# Redesigning a nanobody against an MBL fold metallo-hydrolase

The starting design is a 120-residue nanobody modelled against strands and loops of an MBL fold metallo-hydrolase from a Verrucomicrobiota bacterium. Every structure and binding effect here comes from computation, not experiment.

The target, possibly a single domain: MKIKALKRVVERRPFRPFTVRLTNGARYRFQEPRDVGAPRDCHTLVYFGPTELVLIDPENIVEILPRANR

The starting nanobody, numbered sequentially: QVQLVESGGALVQPGGSLRLSCAASGFTFSYYVDSWYRQAPGKEREWVAAIKDDGSLTSYEDSVKGRFTISRDDARNTVYLQMNSLKPEDTAVYYCARLVQGDDGWYDYWGQGTQVTVSS

Computed backbone of the complex, before any changes:
């Protein structure tokens, strides 16, 4: 279950960019706090993109990349 | 003090249409997304459709694309789900939800649900 890792990146303050990769190969980069929405139990992850709105089921996340630079 | 109230659930025949309403009250202004979810007996709740607070972006689960349309009427503080070409597998309790950005994170608010039954 990736919920604990997801909560860590979503709730991190100060915010650090992160990327999720889904089972279908799609990738979404959350660069700023306004790019992400999630309820406290993280049953849904929302990507607020400039041209798309995406609701992500955490069960479909295969990888979370929490590092912005290193 | 904030409230979401769904209405419009009914029994309809396959191929029929139905419009669900979600009246929002007590919200002042914020950065948020409104969504419809559904839950059939014995199944997990699933996301159906979503619309951004300004209406600029929408998103749909694959099985409802082309059949369902989410929209909003800001003057009435109401979100709609227009459901066309209904199938028996659309039978579920439909929930309206609002995910709001708060001071210390995001909060989700839920209505009590409205029953949609698609049966011959």
């Amino acid at each position: 279950m990736k919920i604990k890792a997801l909560k860590r990146v979503v709730e991190r303050r100060p915010f650090r960019p992160f990327t999720v990769r889904l089972t279908n190969g799609a990738r979404y980069r959350f660069q700023e706090p306004r790019d992400v929405g999630a309820p406290r139990d993280c049953h849904t992850l929302v990507y607020f993109g400039p041209t798309e709105l995406v609701l992500i089921d955490p069960e479909n996340i295969v990888e979370i990349l929490p590092r912005a630079n290193r | 003090q904030v409230q979401l109230v769904e209405s419009g659930g009914a029994l309809v025949q396959p191929g029929g249409s139905l419009r669900l309403s979600c009246a929002a009250s007590g919200f002042t202004f914020s950065y948020y997304v409104d969504s419809w979810y559904r839950q059939a007996p014995g199944k997990e709740r699933e996301w159906v459709a979503a619309i951004k607070d300004d209406g600029s972006l929408t998103s749909y689960e694959d099985s409802v694309k082309g059949r369902f349309t989410i929209s909003r009427d800001d003057a009435r503080n109401t979100v709609y789900l227009q459901m066309n070409s209904l199938k028996p597998e659309d039978t579920a309790v439909y929930y309206c939800a609002r995910l709001v950005q708060g001071d210390d994170g995001w909060y989700d608010y839920w209505g009590q649900g409205t029953q949609v039954t698609v049966s011959s």

Binder Y31, V33 and W106 gather around target F48, while binder W47 and A50 cover target L55. In CDR2, L57 lies along target T51, E52 and L53, and S59 hydrogen-bonds to the L53 backbone. In CDR3, L99 rests on the target's G37–P39 loop. Framework residues Y37 and R45 hydrogen-bond to target T44 and H43, respectively.

Each design modifies the best one so far, called the parent sequence. Replacements always refer to the binder.

## Y31F/L57G/Y107G

Y31 touches target F48 and R34, hydrogen-bonding to the latter's backbone. L57 covers target T51–L53, and Y107 has no stable partner. The predicted effect on affinity is detrimental, so the parent sequence stays.

F31 keeps only target F48, and G57 just grazes target L53. Losing leucine's side chain plausibly costs packing, and two glycines may loosen the loops.

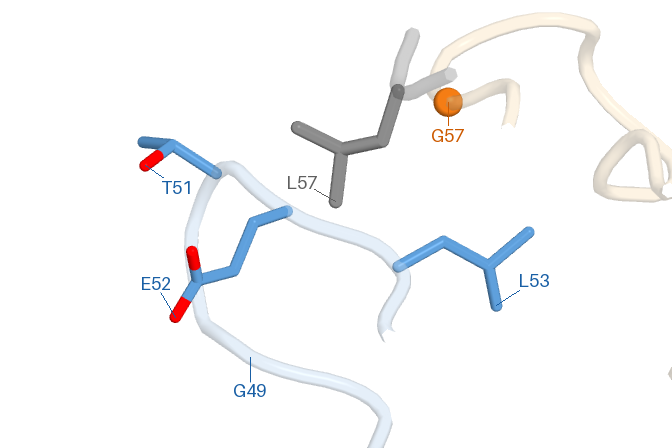
L57G near target G49, T51, E52 and L53, with old side chains in gray, new in orange and target residues in blue. The close-ups each come from a single predicted structure, whose polar contacts are dashed; the text counts only contacts that most of the models share.

## Y32W/W106M/Y107E

W106 contacts target V36, G37 and F48 and hydrogen-bonds to the V36 backbone. Y32 skims target F48, while Y107 is unengaged. Modeling suggests that the binder loses affinity, and the design is dropped.

M106 holds only target G37, and neither W32 nor E107 finds a partner. Methionine probably cannot cover the same surface as tryptophan's broad ring.

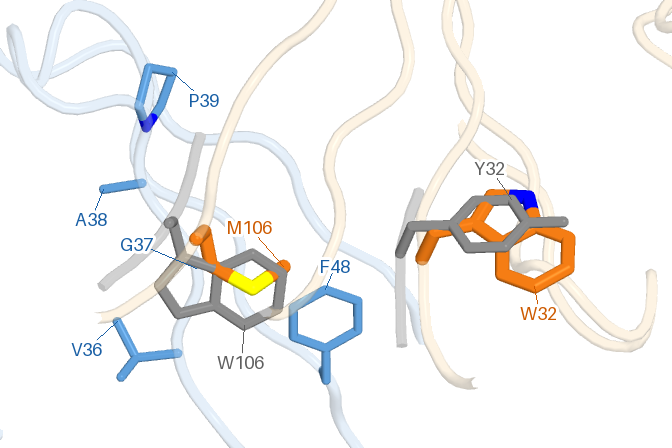
W106M and Y32W with target V36–P39 and F48.

## Y31F/K52R/D108T

Y31 meets target R34 and F48, K52 brushes target F48 and L53, and D108 rests on target P39. For this trio, the predicted binding verdict is favorable, making it the new parent sequence.

T108 packs against and hydrogen-bonds to target H43. F31 retains target F48, and R52 grazes target L53. Threonine's hydroxyl and methyl may suit the histidine ring, though no replacement is tested alone.

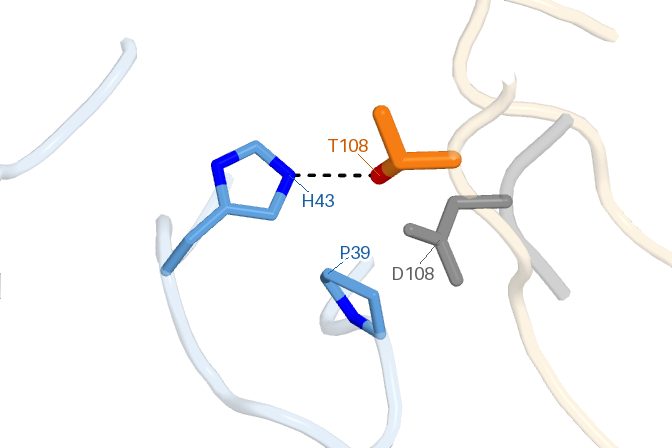
D108T beside target P39 and H43.

## F29D/Y32H/L57Q

F29 and Y32 in CDR1 make no lasting contact, while L57 lies across target T51–L53. Against the parent sequence, the modelled binding advantage goes to the variant, and all three replacements carry forward.

Q57 still leans on target E52 and L53 and adds a hydrogen bond to the target's G49 backbone. Glutamine seems long enough to preserve packing while its amide reaches the loop. D29 and H32 stay off the target, but could contribute indirectly.

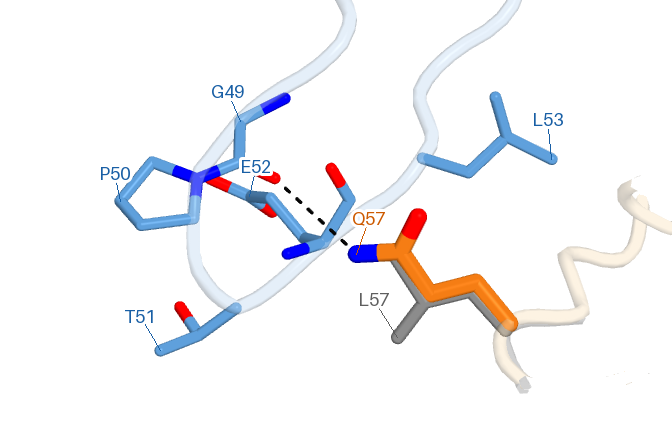
L57Q alongside target G49–L53.

## Q57G/W106Y/Y107K

Q57 bonds to target G49, W106 covers target G37, A38 and F48, and Y107 now brushes target R40. The expected effect on affinity is strongly detrimental, and the parent sequence stands.

No reliable binding arrangement emerges, so new contacts cannot be described. Shrinking contact residues in both CDR2 and CDR3 may leave too little to position the nanobody.

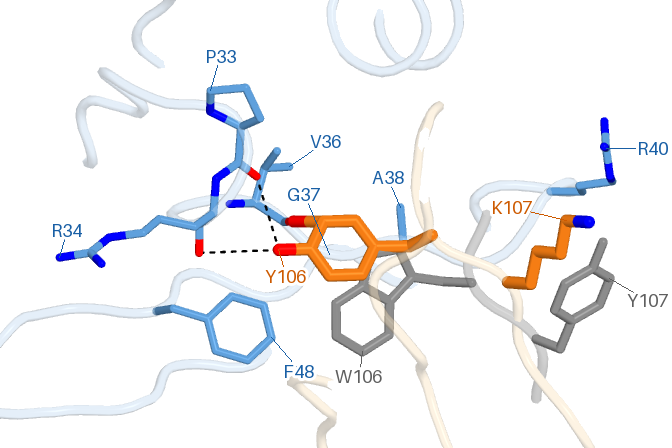
W106Y and Y107K with target residues including G37, A38, R40 and F48.

## A50V/Q57H/W106S

A50 sits against target L55, Q57 reaches target G49, and W106 spans target G37, A38 and F48. Modeling points to a large loss of affinity, so none of these is kept.

The nanobody docks differently: V50 meets target H43, H57 skims target L55, and S106 touches target G37 while hydrogen-bonding to the A38 backbone. Added bulk at 50 or the missing ring at 106 could drive the shift.

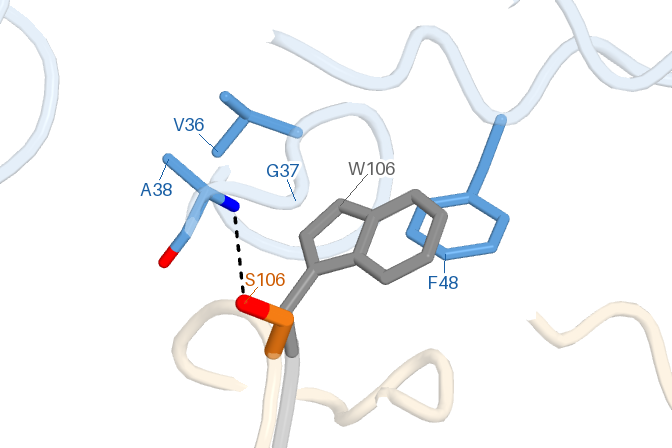
W106S near target V36–A38 and F48, with the old binder laid onto the new pose.

## I51L/Y107D/T108W

I51 and Y107 lightly touch target L53 and R40, respectively, and T108 hydrogen-bonds to target H43. Here the computed binding verdict is strongly unfavorable, and the design is set aside.

The binder cannot be placed with confidence. Tryptophan may be too large for threonine's spot, but there are no contacts to confirm it.

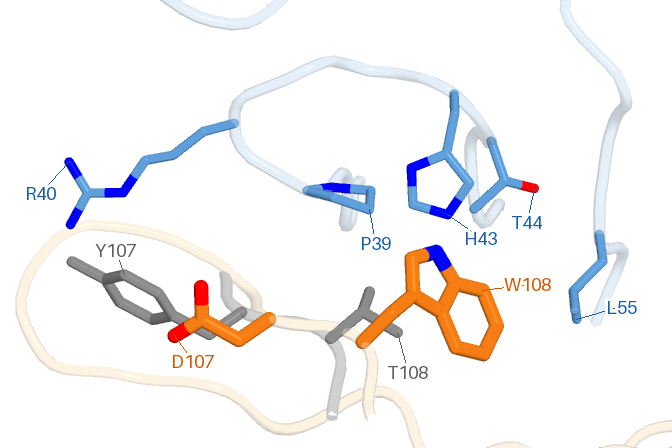
T108W and Y107D with target P39, R40, H43, T44 and L55.

## D53S

Binder D53, in CDR2, has no persistent contact with the target. Compared with the parent sequence, the variant has the predicted binding advantage and takes its place.

S53 also lacks a partner, but neighboring R52 now settles against target L53. The gain belongs to this one replacement and looks indirect: removing an adjacent negative charge may free the arginine to face the target.

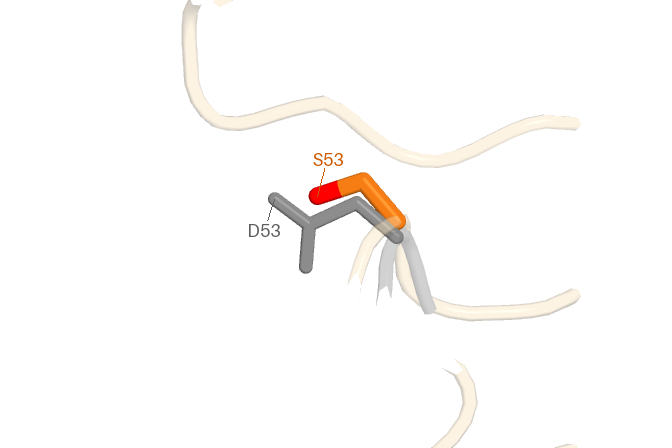
D53S, with no target residue close enough to draw.

## L99F

L99, in CDR3, nestles against target P39 and V46. The predicted effect on affinity is severely detrimental, so leucine stays.

F99 contacts target H43, T44 and L55 instead, and binder T108 loses its packing against H43. The larger, rigid ring apparently fits leucine's space poorly and intrudes on another contact.

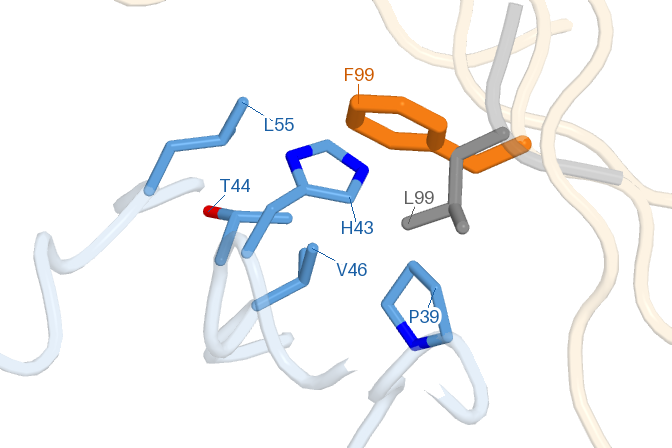
L99F among target P39, H43, T44, V46 and L55.

## F31Y/S35A/Y107A

F31 rests on target F48, while S35 grazes target L55 and Y107 grazes target R40. Modeling indicates that affinity falls, leaving the parent sequence unchanged.

Y31 keeps target F48 without recovering its original hydrogen bond, and A35 sits much as serine does. A107 loses touch with the target, and binder L99 leaves target V46. These modest changes do not single out a cause.

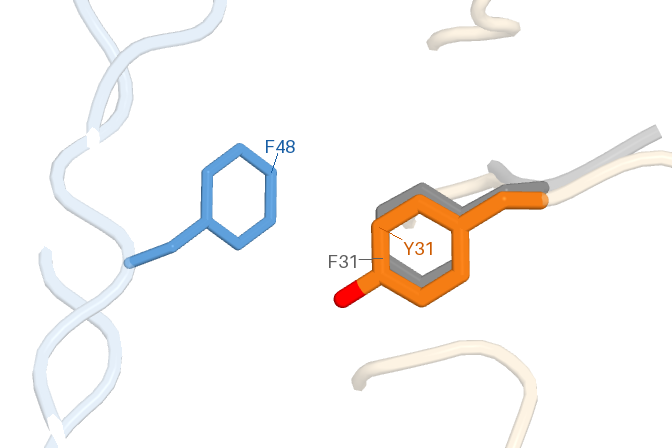
F31Y beside target F48.

## F31S/S59G/D104Y

F31 contacts target F48, S59 hydrogen-bonds to the target's L53 backbone, and D104 uses its own backbone to bond to target R40. The predicted verdict on binding is unfavorable, and the design goes no further.

S31 no longer reaches the target, and G59 and Y104 trade hydrogen bonds for glancing contact. Those losses probably outweigh new packing by binder Y37, W47 and A50.

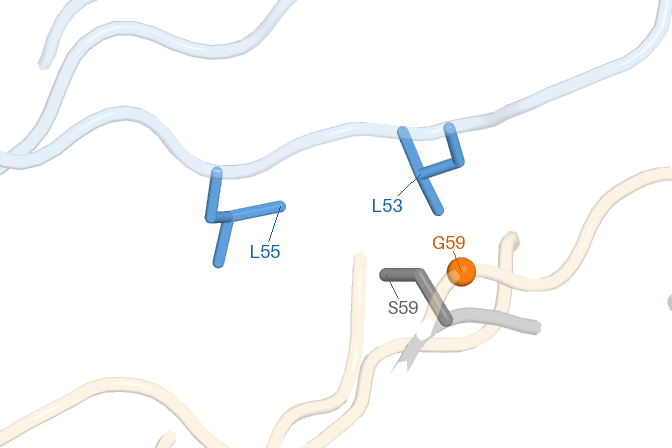
S59G near target L53 and L55.

## S53N/Q57T/D103S

S53 and D103 have no steady partners, whereas Q57 engages target G49, E52 and L53. In predicted binding, the advantage remains with the parent sequence.

T57 touches target T51 and E52 but lacks the G49 hydrogen bond, and binder R52 loses its packing on target L53. N53 and S103 remain unengaged. Threonine, though polar, is probably too short to stand in for glutamine.

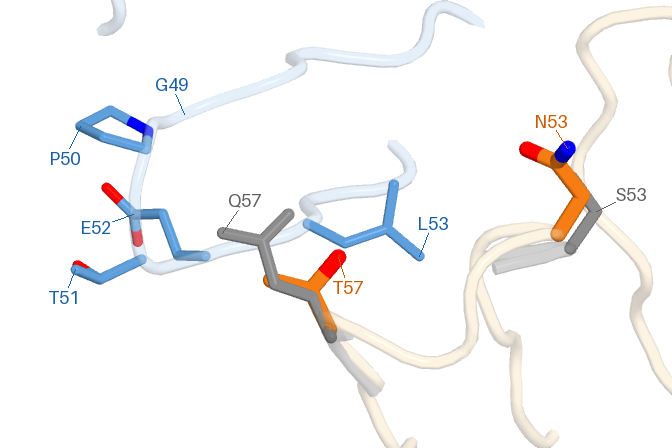
Q57T and S53N with target G49–L53.

## G105T/W106Y/Y107Q

G105 and Y107 skim target R40, flanking W106 as it covers target G37, A38 and F48. The computed effect on affinity is heavily detrimental, and the design is discarded.

No dependable pose is found. The smaller ring at 106 or the loss of glycine's flexibility might unsettle CDR3, but both ideas are conjecture.

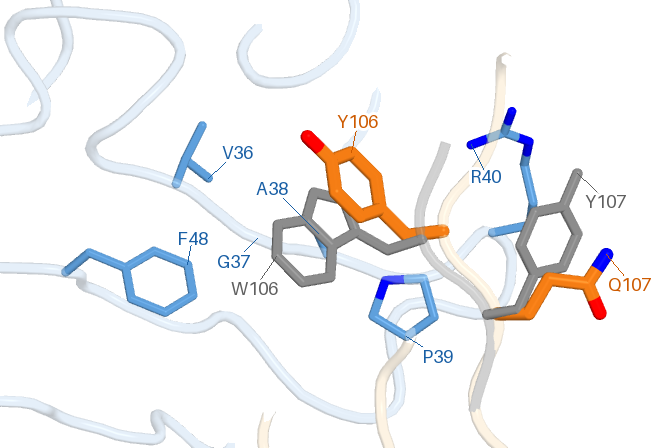
W106Y and Y107Q laid onto the earlier design's pose, near target V36–R40 and F48.

## Q57L/G105W/W106D

Q57 bonds to target G49, G105 brushes target R40, and W106 lies on target G37, A38 and F48. Modeling suggests a steep drop in affinity, so the parent sequence holds.

W105 spreads across a patch including target K7, V10 and P39 and hydrogen-bonds to target E11. D106 bonds to the backbone of target A38 and R40 but misses F48, while L57 lacks the bond to target G49. The new contacts may not repay those losses and the cost of stripping water from aspartate.

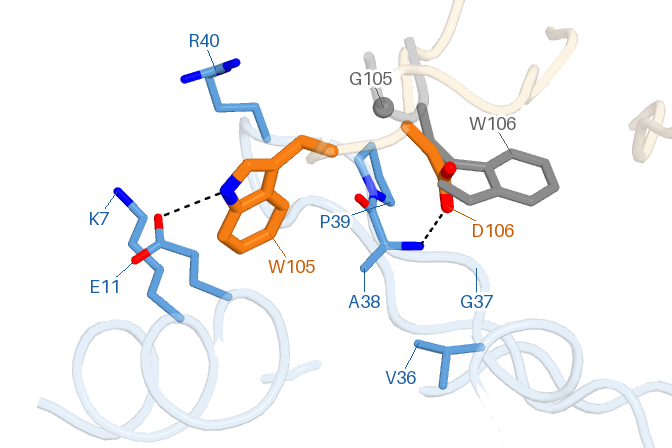
W106D and G105W with target K7, E11 and V36–R40.

## Q57T/W106Y/Y107K

Q57 meets target G49, E52 and L53, W106 links target G37 and A38 with F48, and Y107 grazes target R40. For this combination, the modelled binding verdict is strongly unfavorable, and nothing carries forward.

The binder's placement is uncertain, as in every design containing W106Y. Tyrosine may be a poor substitute there, although each of those designs also changes Y107.

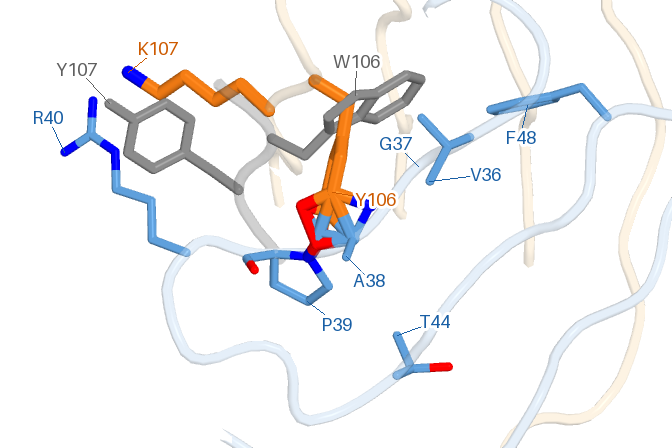
W106Y and Y107K near target V36–R40, T44 and F48.

## S30D/Q57T/D103S

S30 and D103 make no sustained contact, and Q57 hydrogen-bonds to target G49. Head to head, the parent sequence has the expected binding advantage and is retained.

D30 and S103 find no partners. T57 again contacts target T51 and E52 without that bond, and binder R52 again loses its packing on target L53. The repeat points toward Q57T, though D103S is also shared.

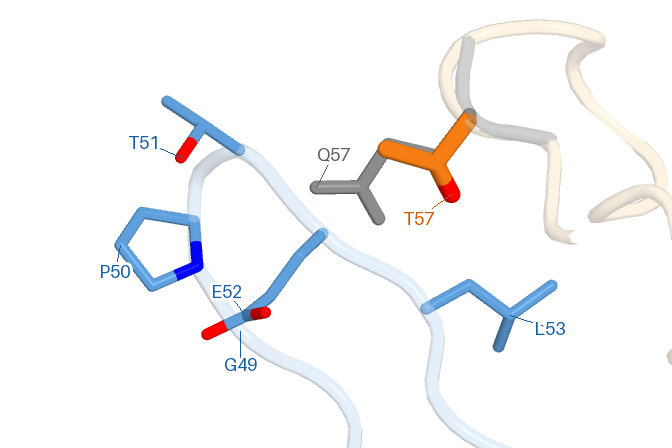
Q57T beside target G49–L53.

## R52K/Q57L/T108D

These replacements restore three starting residues. R52 rests on target L53, while Q57 and T108 hydrogen-bond to target G49 and H43. The predicted effect on affinity is strongly detrimental, so the parent sequence remains.

K52 contacts target F48 and L53, L57 covers target T51–L53, and D108 returns to target P39. Packing remains plentiful and binder Y37 bonds to target T44, which suggests that the lost bonds to G49 and H43 are hard to replace.

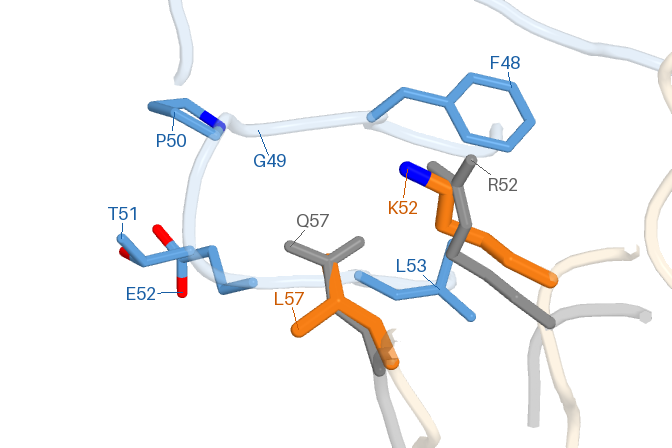
Q57L and R52K with target F48–L53.

## The final design: F29D/Y31F/Y32H/K52R/D53S/L57Q/D108T

The best design is predicted to bind far better than the start, with moderate confidence in its modelled interface.

Its sequence: QVQLVESGGALVQPGGSLRLSCAASGFTDSFHVDSWYRQAPGKEREWVAAIRSDGSQTSYEDSVKGRFTISRDDARNTVYLQMNSLKPEDTAVYYCARLVQGDDGWYTYWGQGTQVTVSS

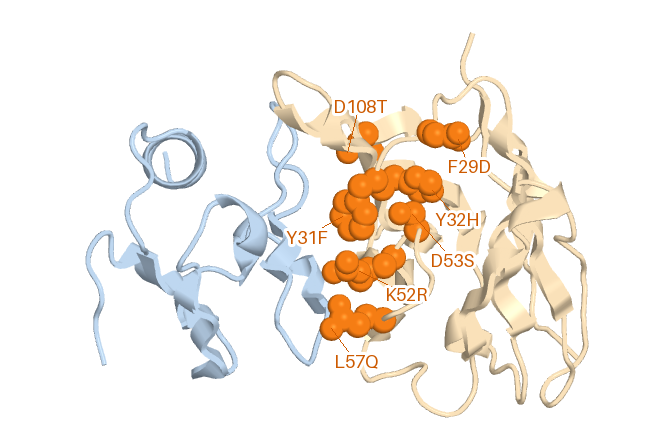
The final complex, with the target pale blue, the binder pale orange and side chains that differ from the start as orange spheres.

## What this target wants

The predictions favor hydrophobic cover for the target's strands: binder F31, V33 and W106 around target F48, and binder W47 and A50 on target L55. At binder position 99, against target P39 and V46, they clearly prefer leucine to phenylalanine. They also favor tryptophan at 106 and tyrosine at 107, although neither is changed alone and Y107's faint contact does not explain the preference.

Around that core, the models favor polar side chains of suitable reach: glutamine at 57 for the target's G49 backbone, serine at 59 for its L53 backbone, and threonine at 108, alongside binder W110, for its H43. Serine is preferred to aspartate at binder position 53, perhaps because it helps R52 meet target L53.

The predictions argue against shortening binder residue 57, stripping the rings from 31 or 106, and adding bulk at 99 or 108, though only the result at 99 is isolated. Extra contacts nearby are not expected to make up for giving up these positions.